# Designing a nanobody against phenylalanine--tRNA ligase

The target, phenylalanine--tRNA ligase: MKRTTKEKDKPLSKYPAVINDISFWLPSENYTENDFYDLVRTIGGDLVEKVDLIDKFEHPKTHKTSHCYRITYRHMERTLSQSEVRRVHQAVQEAAVRLLAVEGRF

The starting nanobody, numbered sequentially rather than by an antibody scheme: QVQLVESGGGLVQAGGSLRLSCTASGRTDGILSTAWFRQAPGKERDRVSAIRGDGGRTWYHDSVKGRFTISRDNAKNTVYLQMNSLKPEDTAVYYCAALKLDREGGPSLREYWGQGTQVTVSS

Structure prediction before any mutation:
């Protein structure tokens, strides 16, 4: 007796990720990486798979610190459109400046 | 829509204290932070203090550190600014502002302002 529902036996595949980076100069005090991770989760919700700190840089003259984070956007049940990711990412950028007092660049 | 109403302003002698309140009503879900600004005649509006996040993280302008305390009562949708050791240079209209995440049509940030409350510190 043979099974006739092979495509129903397979788990659902993961949908494509959309990668967006964000870089900024840190304020002189009261910044933690967790503040940024929490902010991204609050704004992006289920659209955010992970956030990675991928670069740190200290300006040699001003001694200001810059961080670059990589945000991986992925939904468990559908493909994300470029426009909806752009809107989420822009909200993250704006919120970082307004809430965390970072100086957005790049 | 969110409406913010400030209260608690008035005339006080130098060295005195006042407590400002900012009460939010309407669609208050999604408020990410609430801040106090002040504007003296002929000057730009300056940020005085802010409170944000689930943990109630605070920020203070250097000119008010140690004298002003911001706090939040989530049950009352109210943010307070306790102002102690007041100086004549603290005289200004104080404004409450909220930064709200609106998710309708995708995430966007919206800024809401109260009407302001006058604080006058006499010498």
């Amino acid at each position: 007796m043979k099974r006739t529902t092979k495509e129903k036996d397979k788990p659902l595949s993961k949908y494509p990720a959309v990668i967006n980076d964000i870089s900024f100069w840190l304020p002189s005090e009261n910044y933690t990486e967790n503040d940024f991770y929490d902010l991204v989760r609050t704004i992006g919700g289920d659209l955010v798979e992970k956030v990675d700190l991928i670069d740190k840089f200290e300006h040699p003259k001003t001694h200001k610190t810059s961080h670059c984070y990589r945000i991986t956007y992925r939904h468990m049940e559908r493909t994300l459109s470029q426009s909806e990711v752009r809107r989420v990412h822009q909200a993250v950028q704006e919120a970082a400046v307004r809430l965390l007092a970072v100086e957005g660049r790049f | 829509q969110v409406q913010l109403v400030e209260s608690g302003g008035g005339l006080v002698q130098a060295g005195g204290s006042l407590r400002l309140s900012c009460t939010a009503s309407g669609r208050t879900d999604g408020i990410l932070s609430t801040a106090w600004f002040r504007q003296a005649p002929g000057k730009e509006r300056d940020r005085v203090s802010a409170i944000r996040g689930d943990g109630g993280r605070t920020w203070y302008h250097d000119s008010v550190k140690g004298r002003f305390t911001i706090s939040r009562d989530n049950a009352k949708n109210t943010v307070y600014l306790q102002m102690n050791s007041l100086k004549p240079e603290d005289t200004a209209v104080y404004y409450c502002a909220a930064l709200k995440l609106d998710r309708e049509g995708g995430p966007s940030l919206r800024e809401y302002w109260g009407q302001g409350t006058q604080v006058t510190v006499s010498s």

Every structure and outcome here is a model's prediction, not an experimental measurement.

1. The first design makes R52F, D54A and S108T, and the predicted consequence is greatly weakened binding. In the binder's CDR2 loop, Arg52 forms a salt bridge with target Asp35 and a hydrogen bond to the backbone of target Leu99. Phenylalanine can form neither and keeps only the packing on that leucine. A salt bridge from binder Lys65 to target Glu29 also disappears. Binder positions 54 and 108 make no lasting contact, so the lost polar bonds are a plausible cause. The starting sequence remains the incumbent, the best design so far.

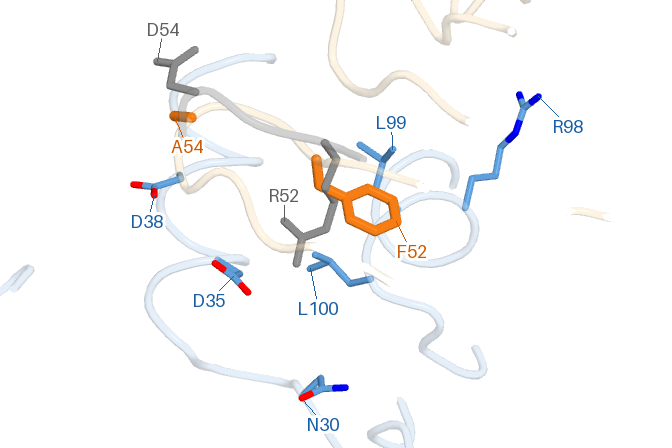
R52F and D54A, with old side chains in gray, new ones in orange and target residues, including Asp35 and Leu99, in blue. Each close-up shows one of several predicted models, with close polar atoms joined by dashes; some don't hold up in repeat predictions, and the text doesn't count them.

2. Our calculations indicate that S33G, R52F and L109V favor complex formation. This time binder Phe52 lies against target Asp35, Leu99 and Leu100. In CDR3, Val109 meets target Ala91 and Glu94, where leucine met Glu94 and Ala95, and framework Arg47 gains a hydrogen bond to the backbone of target Arg98. Position 33 in CDR1 only grazes the target either way. The smaller side chains may let the ring settle onto the target's leucines, though no substitution is tested alone. All three carry forward in the new incumbent.

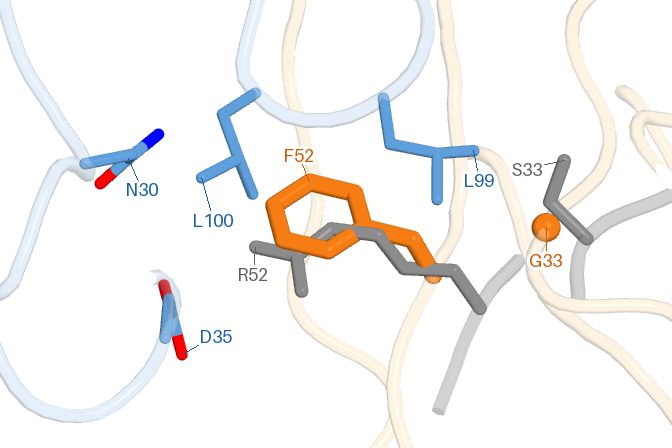
R52F and S33G beside target Asn30, Asp35, Leu99 and Leu100.

3. For this binder, L101P, R103K and G105A are predicted to hinder binding severely. In the incumbent's CDR3, Leu101 rests on target Thr42 and Ile43, Arg103 hydrogen-bonds to the Thr42 backbone, and Gly105 brushes target Arg87. The variant cannot be placed reliably, so its contacts are unknown. Adding proline and removing glycine both restrict a backbone, which could distort this loop.

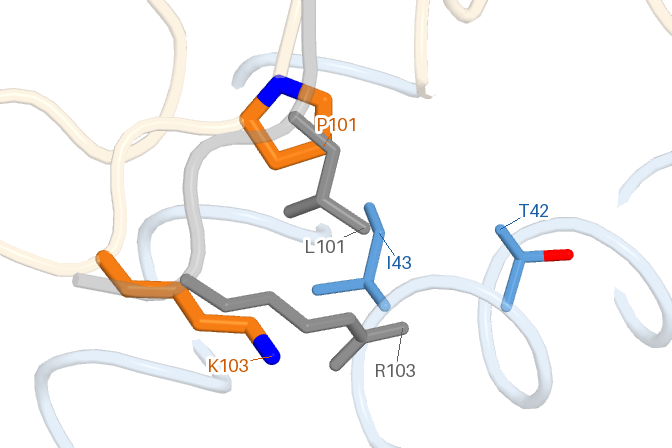
R103K and L101P, overlaid on the incumbent's pose, with target Thr42 and Ile43.

4. Owing to R57H, L99S and V109D, the modelled complex weakens sharply. Binder His57 offers target Asp35 a hydrogen bond in place of arginine's salt bridge. The binder's own Leu99 covers target Ala95, Arg98 and Leu99; serine hydrogen-bonds to Arg98 but gives up Ala95. Binder Asp109 loses valine's contacts, perhaps repelled by target Glu94. These small polar side chains seem poor replacements for nonpolar packing along a helix.

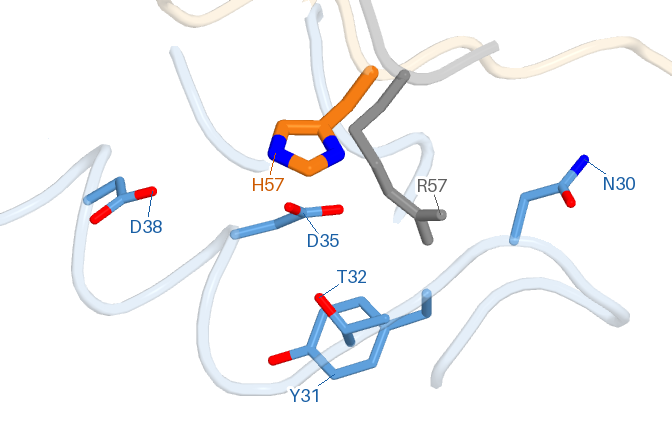
R57H among target Asn30, Tyr31, Thr32, Asp35 and Asp38.

5. Per the model, binding after L32Y, F52V and L101F falls far below the incumbent's. All three binder positions provide packing: Leu32 on target Ile43 and Leu99, Phe52 on Asp35 and the leucine pair, and Leu101 on Thr42 and Ile43. No trustworthy pose emerges for the variant. Enlarging two side chains while shrinking another may spoil the fit, even though all remain largely hydrophobic.

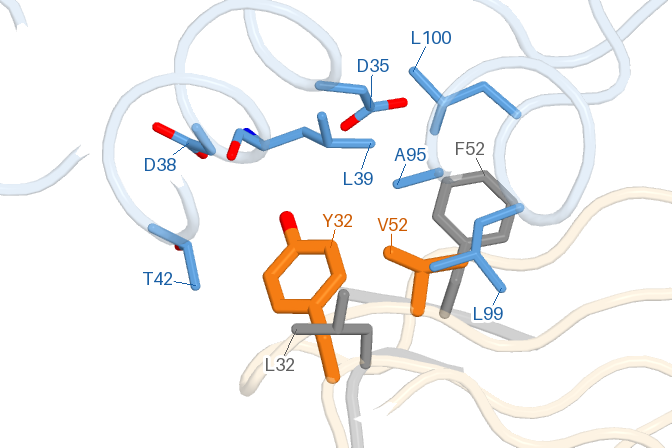
L32Y and F52V with target residues including Asp35, Leu39, Leu99 and Leu100.

6. The expected consequence of L32F, L99I and R103L is much weaker binding. Binder Phe32 reaches target Leu39 and Thr42 but leaves Ile43, and binder Ile99 misses target Ala95. Binder Leu103 loses arginine's hydrogen bond to the target Thr42 backbone and finds nothing in exchange. An exposed backbone carbonyl needs a donor, which a leucine side chain lacks, so this may be part of the cost.

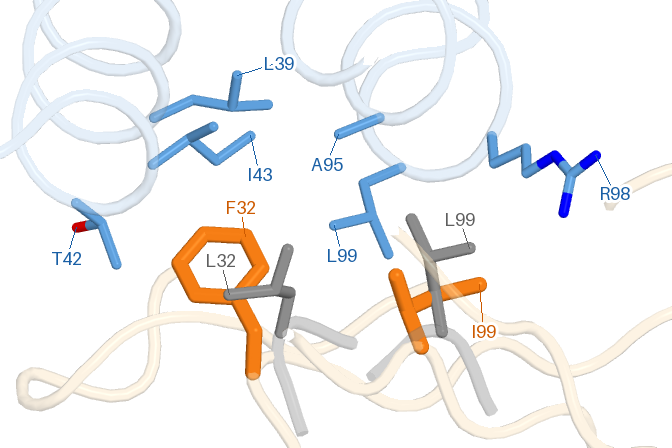
L32F and L99I with target Leu39, Thr42, Ile43, Ala95, Arg98 and Leu99.

7. Our calculations indicate that F52L, P107W and S108G disfavor complex formation. Binder Trp107 spreads across target Ile43, Leu47, Arg87 and Val88, where proline rests only on Val88. However, binder Leu52 loses target Asp35, Gly108 loses a faint touch on target Ala91, and Leu101 slips off target Thr42. The tryptophan's wider reach apparently does not offset these losses, or the flexibility of a loop that loses a proline and gains a glycine.

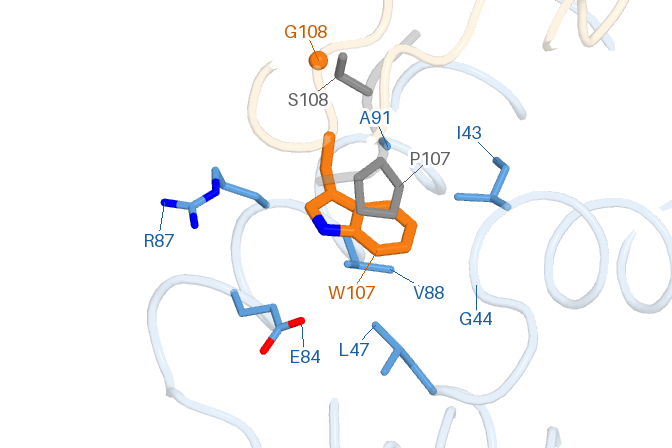
P107W and S108G with target residues including Ile43, Leu47, Arg87 and Val88.

8. For this binder, L101I, G106A and E111D hinder predicted binding greatly. Binder Ile101 keeps target Ile43 but loses Thr42. The other changes look attractive: Ala106 sits more fully against target Arg87, and Asp111 adds a salt bridge to target Arg98. The contacts do not account for so large a drop.

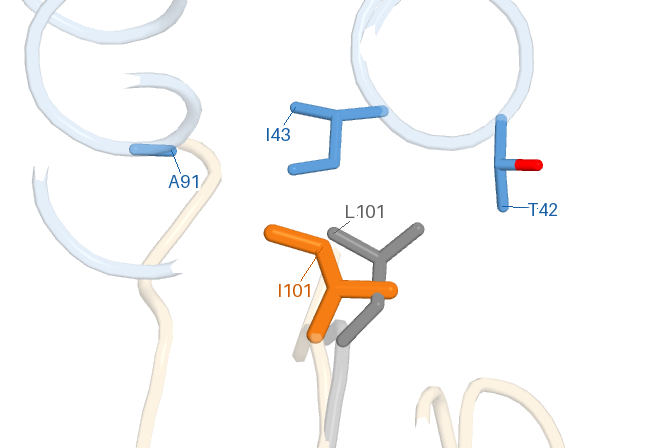
L101I beside target Thr42, Ile43 and Ala91.

9. With T58Y, G106S and P107S, the complex is computed to weaken substantially. Binder Ser106 gains a hydrogen bond to target Arg87, but Ser107 only skims target Val88, on which proline sat. Binder Tyr58 loses threonine's marginal contact with target Asn30. The proline's nonpolar ring and fixed backbone may be worth more than a new surface hydrogen bond, which has to compete with water.

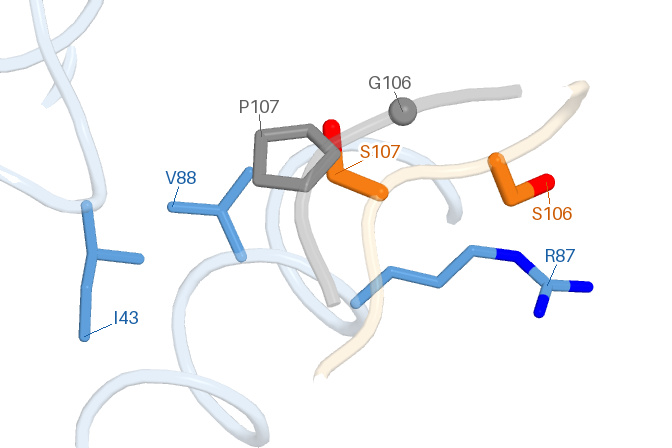
P107S and G106S beside target Ile43, Arg87 and Val88.

10. Per the model, L32Y, F52M and V109S move binding steeply downward from the incumbent. Binder Tyr32 adds target Leu39, Thr42 and Ala95 to leucine's contacts, while Met52 loses target Asp35 and Ser109 loses target Glu94. Binder Arg47 and Arg103 both lose their hydrogen bonds to the target backbone. New packing from binder Phe37 and Ala50 suggests that the nanobody shifts, possibly to accommodate the tyrosine.

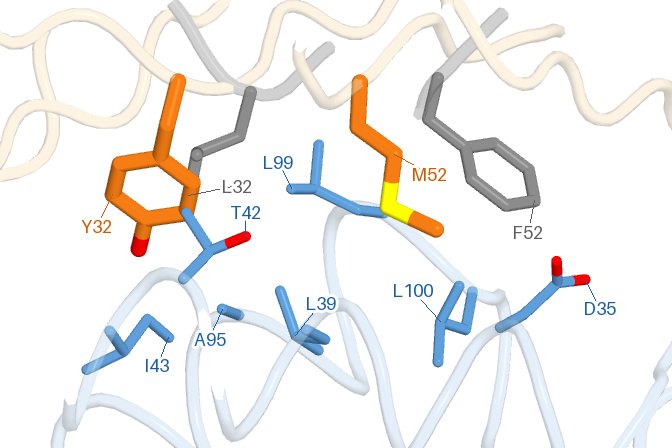
L32Y and F52M with target residues including Leu39, Ile43, Leu99 and Leu100.

11. The predicted consequence of G55N, E104D and S108T is strengthened binding. None of the new side chains holds a lasting contact with the target, and binder Val109 even loses its packing on target Ala91. The contacts leave the gain unexplained, although an effect on loop shape is possible. This design becomes the incumbent, and its three substitutions carry forward.

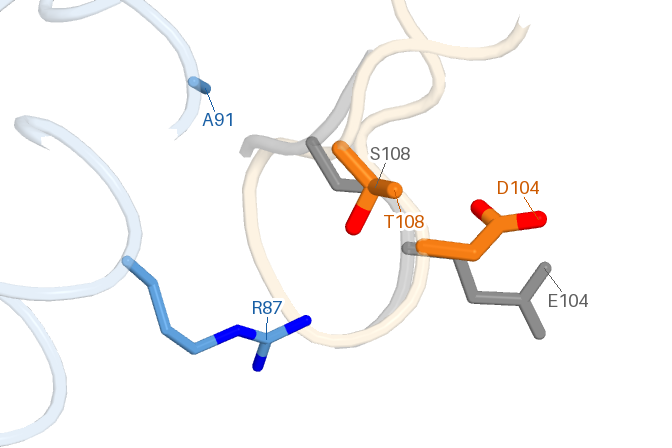
S108T and E104D with target Arg87 and Ala91.

12. Our calculations indicate that G33Q, L101F and P107I strongly disfavor complex formation. In the incumbent, Gly33 lies just within reach of target Leu99, while Leu101 and Pro107 rest on target Ile43 and Val88, respectively. The model finds no dependable arrangement for the variant. Each replacement is larger, so crowding is a reasonable guess.

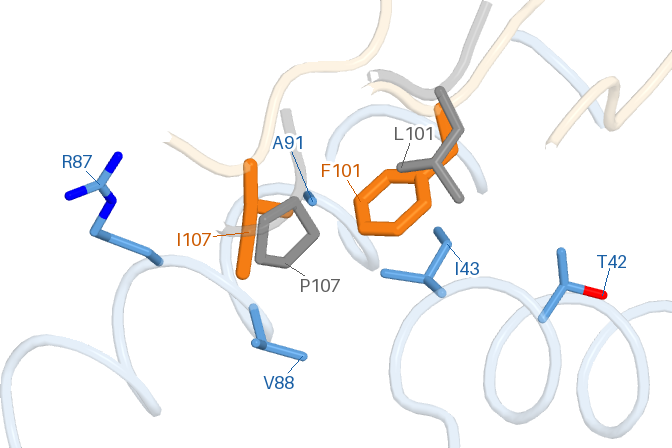
P107I and L101F with target Thr42, Ile43, Arg87, Val88 and Ala91.

13. For this binder, F52L, L101F and E111L are expected to hinder binding badly. They alter the binder residues that meet target Asp35 and Leu100, Ile43, and Arg98, respectively, and the resulting pose is too uncertain to read. Removing a negative charge beside target Arg98 could hurt, as could reshaping either packing site, but the effects cannot be separated.

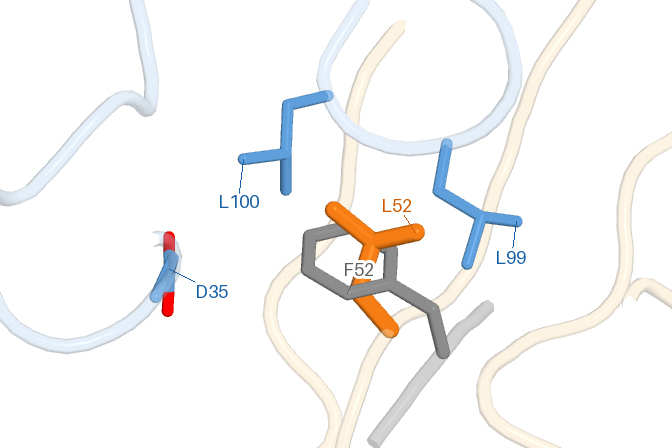
F52L beside target Asp35, Leu99 and Leu100.

14. Owing to L32E, F52L and L99I, the predicted complex becomes far weaker. Binder Glu32 only brushes target Leu99, where leucine packed, and a charge probably suits that greasy patch poorly. Binder Leu52 trades target Asp35 and Leu100 for Leu99. As in design 6, binder Ile99 misses target Ala95, suggesting that it matters where this side chain branches.

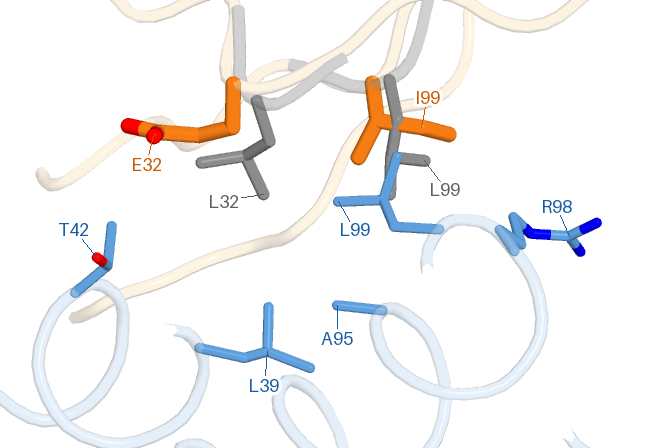
L99I and L32E with target Leu39, Thr42, Ala95, Arg98 and Leu99.

15. Per the model, binding after G105Q, P107Y and V109R drops a long way relative to the incumbent. Binder Arg109 gains a salt bridge with target Glu94, and Tyr107 lies on target Arg87 and Val88. But Gln105 loses the hydrogen bond that glycine's backbone made to Arg87, and binder Arg47 and Arg57 lose bonds to the backbone of target Leu99 and Asn30. The added bulk may buy local contacts while unsettling distant ones.

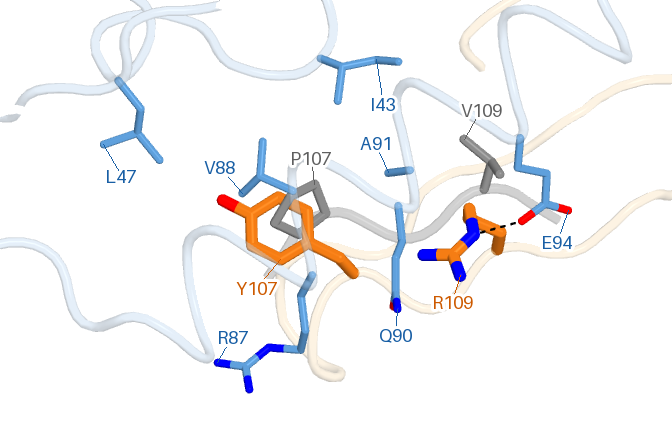
V109R and P107Y with target residues including Arg87, Val88, Gln90 and Glu94.

16. The computed consequence of L101F, P107S and V109I is a large loss of binding. Binder Phe101 and Ile109 keep their predecessors' contacts and both add target Ala91, whereas Ser107 makes only glancing contact around target Val88. As in design 9, losing the proline is a suspect, though every design containing Phe101 has also fared poorly.

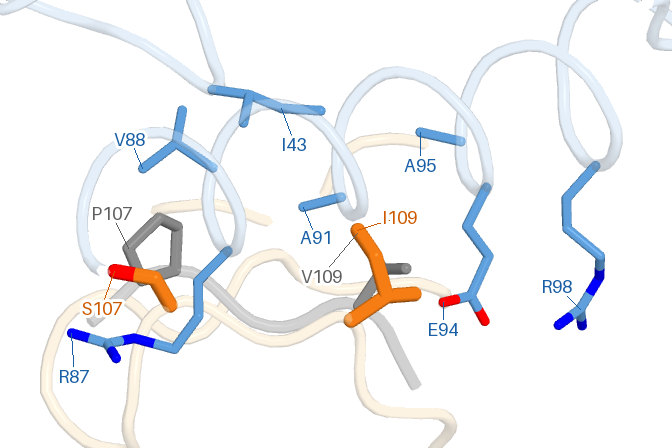
V109I and P107S with target residues including Arg87, Val88, Ala91 and Glu94.

17. Our calculations indicate that G33K, R103S and P107Q heavily disfavor complex formation. The incumbent's Arg103 hydrogen-bonds to the backbone of target Thr42 and Ile43, a reach that serine probably cannot match. The other substitutions put long polar side chains at positions facing target Leu99 and Val88. With no reliable pose for the variant, these explanations remain tentative.

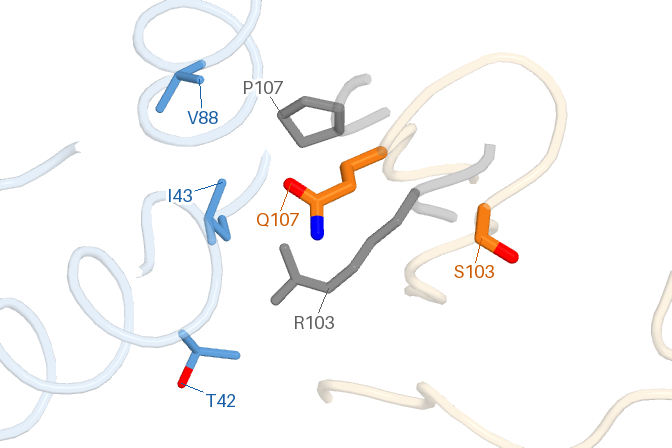
P107Q and R103S, overlaid on the incumbent's pose, with target Thr42, Ile43 and Val88.

18. For this binder, G53F, D54A and D102F are predicted to help binding. Neither phenylalanine engages the target steadily, and Ala54 merely grazes target Thr42. Elsewhere, binder Leu32 moves from target Leu99 to Ile43, Phe52 gains target Asp38, and Arg47 switches from the backbone of target Arg98 and Leu99 to that of Val97. The benefit may come from reshaped loops or from less negative charge facing target Asp35 and Asp38, but the contacts do not settle it. The design becomes the incumbent.

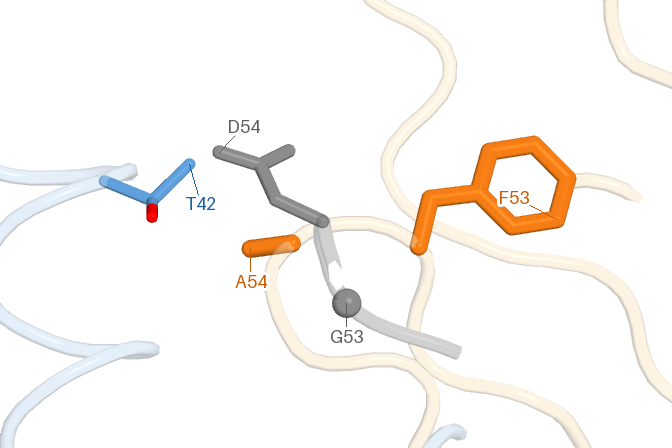
D54A and G53F with target Thr42.

Design 18 is the best overall, with a confidently modelled interface and far better predicted binding than the start. It carries S33G, R52F, G53F, D54A, G55N, D102F, E104D, S108T and L109V.

Its sequence: QVQLVESGGGLVQAGGSLRLSCTASGRTDGILGTAWFRQAPGKERDRVSAIFFANGRTWYHDSVKGRFTISRDNAKNTVYLQMNSLKPEDTAVYYCAALKLFRDGGPTVREYWGQGTQVTVSS

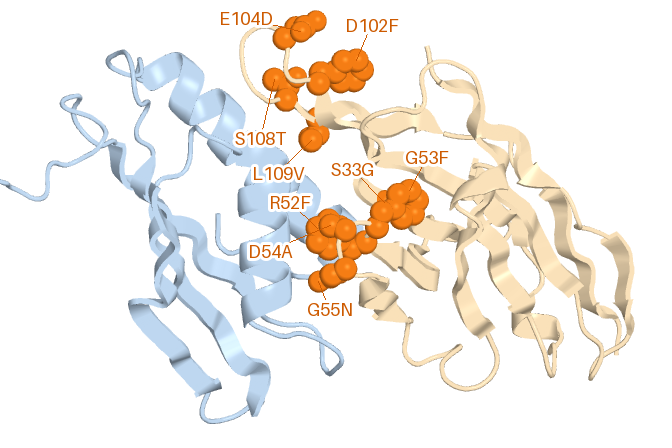
The whole final complex, with the target in pale blue, the binder in pale orange and side chains that differ from the start as orange spheres.

Against this target, the predictions favor closely fitted nonpolar side chains on the helices. Binder Leu32 and Leu101 cover target Ile43, and binder Leu99 lies across target Ala95, Arg98 and Leu99. Binder Pro107 fits against target Ile43, Leu47 and Val88, and Val109 against target Ala91 and Glu94. Binder Phe52 spans target Asp38, Leu39, Leu99 and Leu100, although its introduction pays off only in the design that also brings Gly33 and Val109.

Around that core, the predictions favor polar partners. Binder Arg57, Lys65 and Glu111 form salt bridges with target Asp35, Glu29 and Arg98, respectively, and in the final model binder Asn55 hydrogen-bonds to target Asp35 and Asp38. The binder's long Arg47 and Arg103 reach the target backbone, while the backbone of its Gly105 bonds to target Arg87.

The predictions disfavor designs that put aromatic rings at binder positions 32 or 101, replace Pro107, Arg103 or Leu99, or swap core packing residues for polar ones. Because the substitutions come in groups, these warnings apply to combinations. Extra contacts alone are a poor guide, and two of the three predicted gains come from loop positions that hardly meet the target when they are changed.